The nanobody covered a largely helical, strongly acidic face of acyl carrier protein, where exposed leucine, valine and methionine side chains lay among aspartates and glutamates. All structures and binding effects here were computed rather than measured, so they may be mistaken.

Target sequence: MSSSTEKRIKKIISEQLGIKQENIVNTDVFTKDLGADSLDTVELVMALEEEFDTEISDENAEKITTVQEAINYFNNFKN

Starting nanobody (VHH): QVQLVESGGGLVQAGGSLRLSCTASGYDFTFNIMAWYRQAPGKERELVAAILSSGYSRYADSVKGRFTISRDNTKNTVSLQMDSLKPEDTAVYYCNARYRAPGSRDKDDFWGQGTQVTVSS

A model of the two together, with the target as the first chain:
């Protein structure tokens, strides 16, 4: 199911990594499949924190390696 | 040529404060992100703090509440105010900045040469 969380995350990934939203698959690994380097991942985490007004601990940020994992994380903060 | 120059490192007693500064020159754009990283002997380089062009900032859990990152986009500077310093903060601190042109996958990463911070007990 395509959610507003999914759309918001894919838009951010598209803007940051230069990938069309339609080409982003939920099972994509940010580094392996989307070409993110370690600095991209820092910037992406910060963009997501800002978008969703939620801080991510270092421990939780390490667990977010795929697009679906990001979607799952931020769905847990929906009101 | 883009150049990043750090300043403000030195020796300080535990509980003390230092302010690091990094000035970027040789460009006419706004960096997407500016950051401070640190590397202690025998350890991997780690993020200390980062700040987006919007002003949004993120800190490593180990420094949150003690360090404050700030940036001035008109002066192209990023600063790190380090308070309540501990011996484990001893490291070489590196300024980092990244630029990404709108709509491009190409990114430019810039690093300073580093400045030593030593916190004695």

Numbering runs sequentially along each chain, not by an antibody scheme, and every swap was in the binder. Initially, CDR2 lay over target M46, E49 and E50, framework residues covered target L39 and V42, and CDR3 reached target Q16, D37, D40 and E43. The starting design was the first lead.

## Candidate 1

A50L+Y56V+R98E was expected to reduce affinity sharply, and the model could not place the binder reliably. Binder A50 and Y56 had rested against target M46, while binder R98 had formed salt bridges with target D37 and D40. A glutamate facing those acids plausibly repelled them, but there were no dependable new contacts to confirm this.

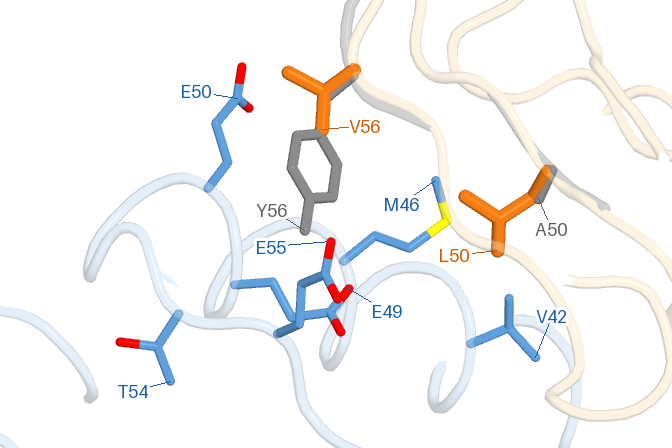
Y56V and A50L overlaid on the earlier pose near target M46, E49 and E50, with old side chains gray, new ones orange and target residues blue. These views use one predicted model apiece and draw its polar contacts as dashes; the text goes by what most predictions agree on, which may be fewer bonds.

## Candidate 2

A50F+R105Y+D109M was predicted to destabilize the complex greatly. The binder docked differently: F50 met target L39 instead of M46, Y105 left target G18 for I12, E15 and A47, and M109 lost hold of target L39. Phenylalanine may have been too bulky for the alanine's place, though no swap was isolated.

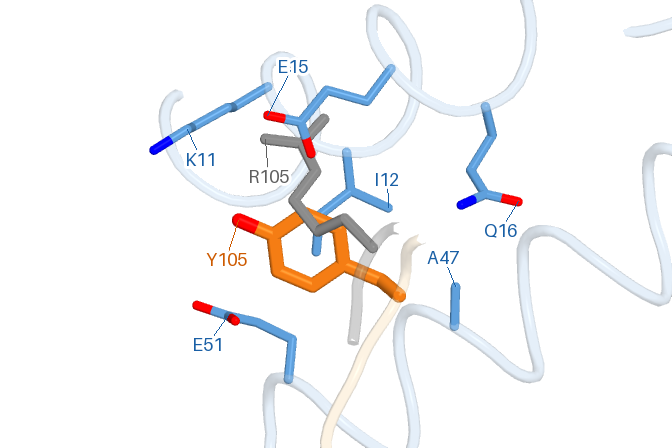
R105Y near target I12, E15 and A47, with the old binder overlaid on the new pose.

## Candidate 3

With K107L, the nanobody was less likely to bind, by the model. The CDR3 lysine had formed a salt bridge with target D40, whereas leucine only grazed D37 and D40. Binder R100 also lost its bridge to target E43. This acidic patch apparently preferred a positive charge to a hydrocarbon.

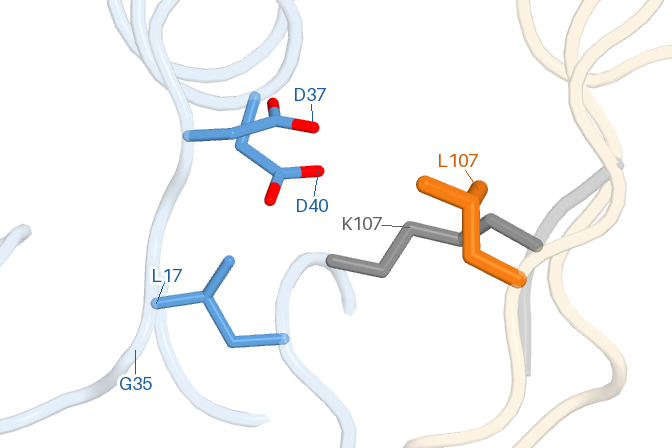
K107L beside target D37 and D40.

## Candidate 4

Y59P+R100L+D109E left predicted affinity about the same. Binder L100 gave up the arginine's bonds to target Q16 and E43, E109 loosened from target L39, and position 59 had hardly been involved. Binder K107 gained a salt bridge to target E43, which may have compensated. The starting design remained the current lead.

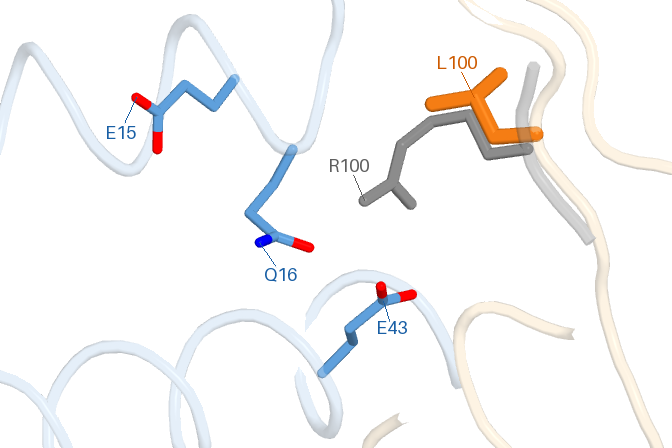
R100L near target E15, Q16 and E43.

## Candidate 5

The model expected R58Y to reduce affinity. This CDR2 arginine had lain along target V45 and M46, paired with target E49 and D58, and hydrogen-bonded to the backbone of target I56. Tyrosine met only target V42, and the binder shifted. A neutral ring seemingly could not replace a long chain with a charged tip.

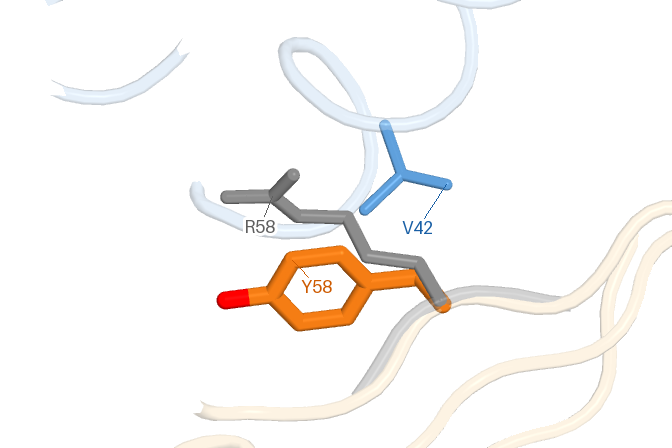
R58Y near target V42, with the old binder overlaid on the new pose.

## Candidate 6

Y59Q made no appreciable difference to the predicted stability of the complex. The CDR2 tyrosine had only brushed target D58, and glutamine made no lasting contact. Contacts around target L39 were reshuffled, but position 59 looked peripheral, and the swap was not kept.

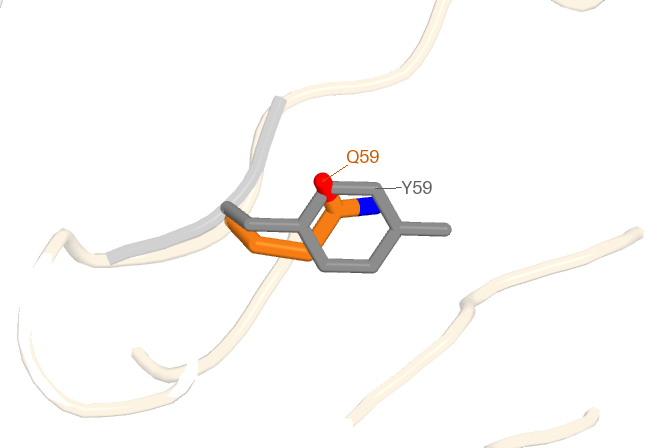
Y59Q, with no target residue close enough to be drawn.

## Candidate 7

T30I+Y56R+S57A made binding much less likely, by the model. Binder R56 formed a salt bridge with target E49 but lost the tyrosine's contact with target M46 and E50, and binder S54 lost its hydrogen bond to E50. Positions 30 and 57 contributed little before or after, so the missing ring was the likeliest cause, despite the matching charge.

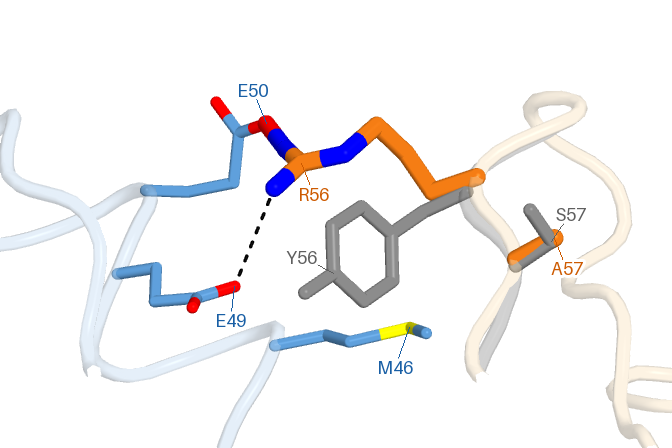
Y56R and S57A near target M46, E49 and E50, with the old binder overlaid on the new pose.

## Candidate 8

Y56V alone was predicted to destabilize the complex severely. Tyrosine had spread across target M46, E49 and E50 and hydrogen-bonded to E49, while the short, branched valine scarcely reached M46 and E50. Binder K64 also lost its salt bridge to target E55. Hydrophobicity without reach appeared insufficient here.

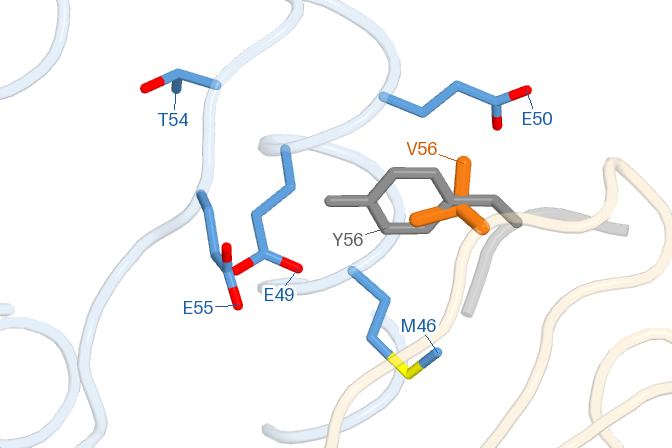
Y56V beside target M46, E49 and E50.

## Candidate 9

I33R+L52H+Y59H was expected to reduce affinity. Binder R33, in CDR1, added a salt bridge to target E43, and H52 hydrogen-bonded to that glutamate while staying against target M46. H59 made no stable contact. However, binder R100 lost its bridge to target E43, and S54 its bond to target E50, so the new polar contacts may merely have displaced existing ones.

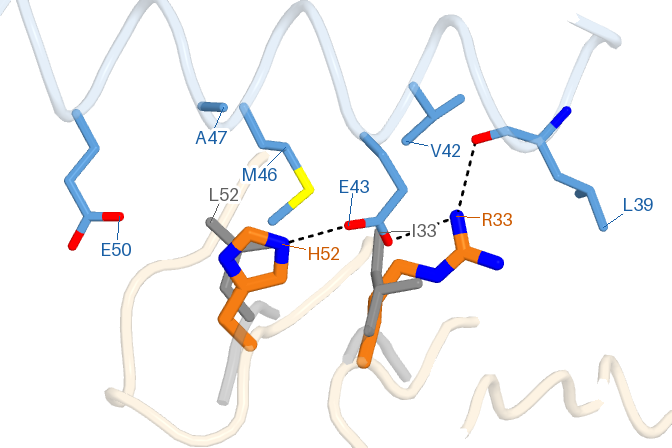
I33R and L52H around target L39, E43 and M46.

## Candidate 10

G103Y was expected to enhance affinity. The CDR3 glycine had made no persistent contact, whereas tyrosine settled against target S14 and E15, with a backbone-to-backbone hydrogen bond to E15. The ring probably helped by covering helix surface that had gone unused. This design became the current lead.

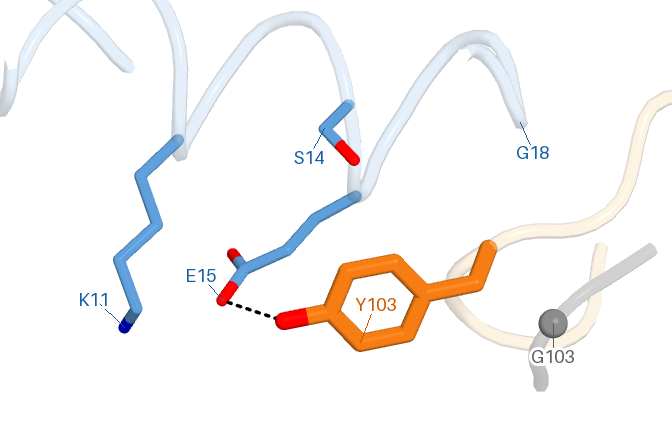
G103Y beside target K11, S14 and E15.

## Candidate 11

Relative to the new lead, Y56T+A101G+Y103F was far less likely to bind, by the model. Binder T56 retained only target M46, G101 lost a faint touch on target E15, and F103 came away from target S14 and E15. Shrinking position 56 fitted the earlier losses, so the result could not be pinned on the missing hydroxyl at 103.

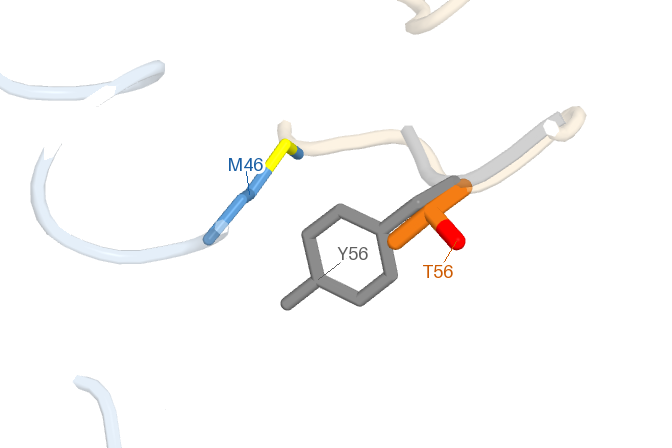
Y56T near target M46, with the old binder overlaid on the new pose.

## Candidate 12

F29K+A101T+P102S was predicted to stabilize the complex. Where proline had only skimmed target E15, binder S102 lay against it and formed a hydrogen bond, as serine's hydroxyl readily does with acids. T101 remained marginal and K29 stayed out of contact, although its charge may have suited the acidic target. Serine offered the clearest explanation but was not tested alone. All three swaps joined G103Y in the current lead.

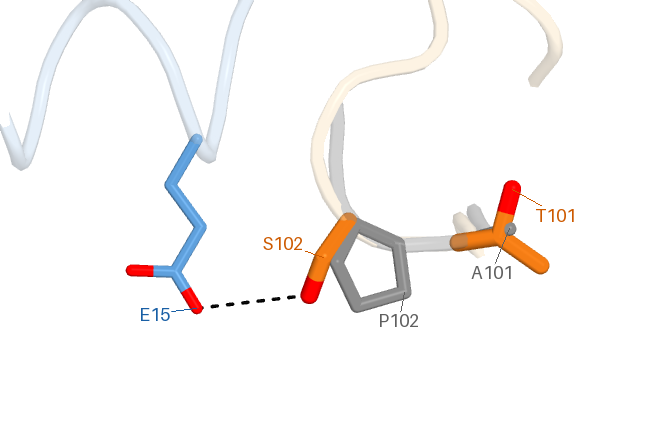
P102S and A101T beside target E15.

## Candidate 13

Y56V, now on this lead, was expected to reduce affinity, though less drastically than before. Valine again fell short of target E49 and hardly met M46 or E50, and binder S54 lost its bond to target E50. The altered CDR3 may have cushioned the loss.

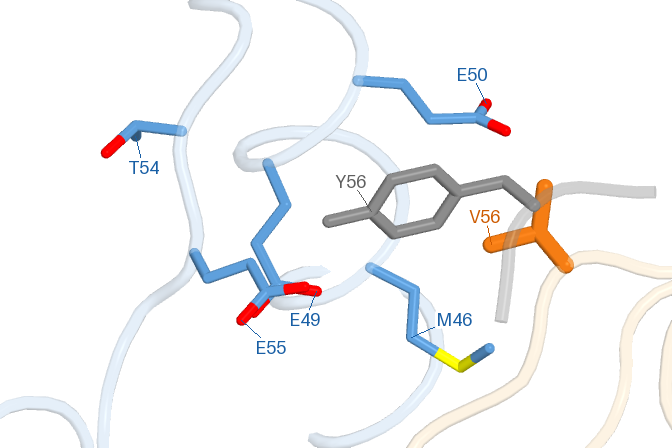
Y56V on the updated lead, near target M46, E49 and E50.

## Candidate 14

For T30I+I33T+R98Y, predicted affinity was essentially unchanged. Binder Y98, in CDR3, traded the arginine's salt bridges to target D37 and D40 for a hydrogen bond to D40, while staying against target L39. T33 drew back from target E43, and I30 remained uninvolved. A positive charge at 98 thus seemed dispensable in this setting. The lead stayed as it was.

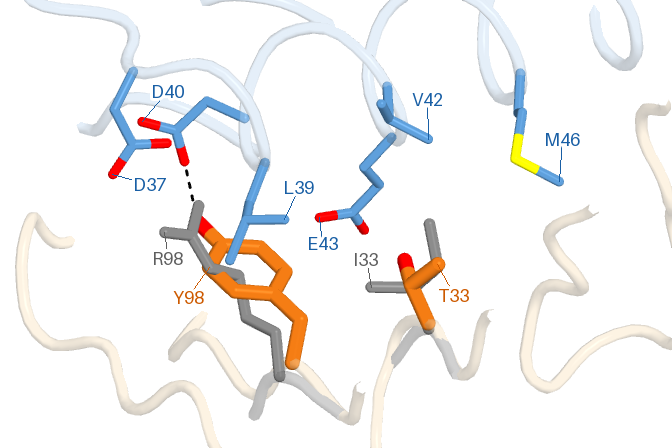
R98Y and I33T near target L39, D40 and E43.

## Candidate 15

With Y56F, binding was about as likely as before, by the model. Phenylalanine still covered target M46, E49 and E50, losing only the hydrogen bond to E49. That suggested the ring mattered more than its hydroxyl. The current lead kept its tyrosine.

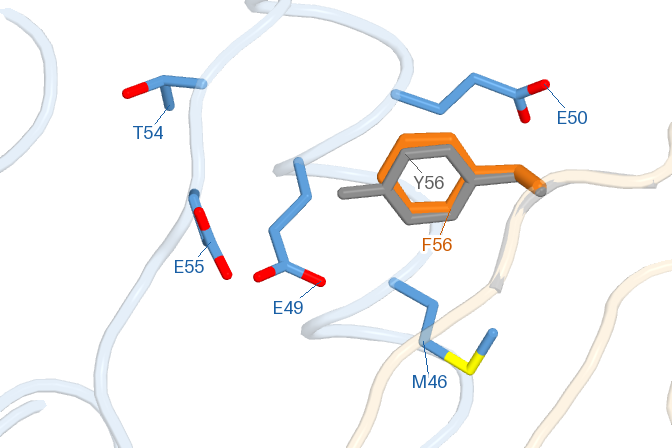
Y56F against target M46, E49 and E50.

## Candidate 16

I33T+Y56W+R98Y was predicted to stabilize the complex, and all three swaps were kept. Binder W56 preserved the tyrosine's contacts, including a hydrogen bond to target E49, and extended to target D53. T33 lightly touched target E43 and M46, while Y98 again met target L39 and D40. Since I33T+R98Y had been neutral alongside T30I, the larger ring probably supplied the gain, although Y56W was never tried alone.

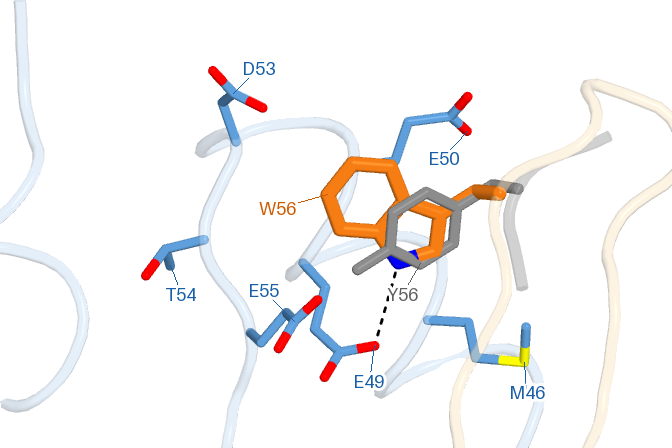
Y56W against target M46, E49, E50 and D53.

## The resulting design

The best design overall was candidate 16, carrying F29K+I33T+Y56W+R98Y+A101T+P102S+G103Y. Its interface was modelled with confidence, and it was expected to bind far better than the start.

Final sequence: QVQLVESGGGLVQAGGSLRLSCTASGYDKTFNTMAWYRQAPGKERELVAAILSSGWSRYADSVKGRFTISRDNTKNTVSLQMDSLKPEDTAVYYCNAYYRTSYSRDKDDFWGQGTQVTVSS

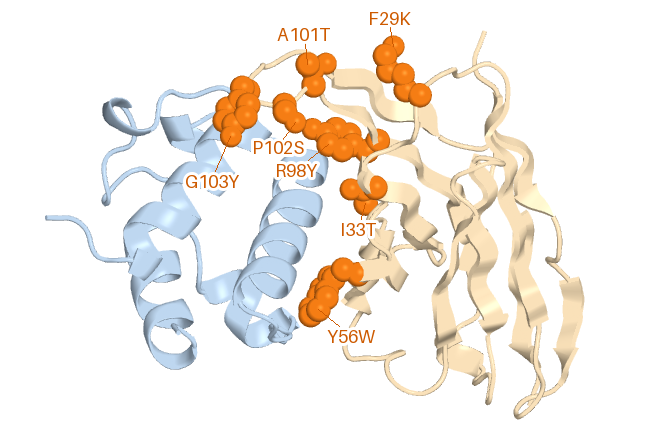
The whole final complex, with the target pale blue, the binder pale orange and side chains differing from the start as orange spheres.

## What the predictions favored

Against target M46, E49 and E50, the predictions favored a broad aromatic at binder position 56. Tyrosine and phenylalanine were comparable, and tryptophan appeared in the best design. Beside it, binder R58 supplied both nonpolar contact and charge pairing with target E49 and D58. Binder Y37, L47, A50 and L52 covered the hydrophobic stretch of target L39, V42 and M46.

In CDR3, the model favored lysine at 107 for target D37 and D40, and accepted arginine or tyrosine at 98. Tyrosine at 103 extended the interface to target K11, S14 and E15, probably helped by serine at 102. Positions 59 and 100 appeared more forgiving.

The predictions argued against valine at 56 and against losing the charge at 58 or 107. Less certainly, because these came only in combinations, they disfavored threonine or arginine at 56, bulk at 50, an acid at 98, and extra polar groups at 33 and 52. Even on this acidic target, a new salt bridge did not guarantee better predicted binding.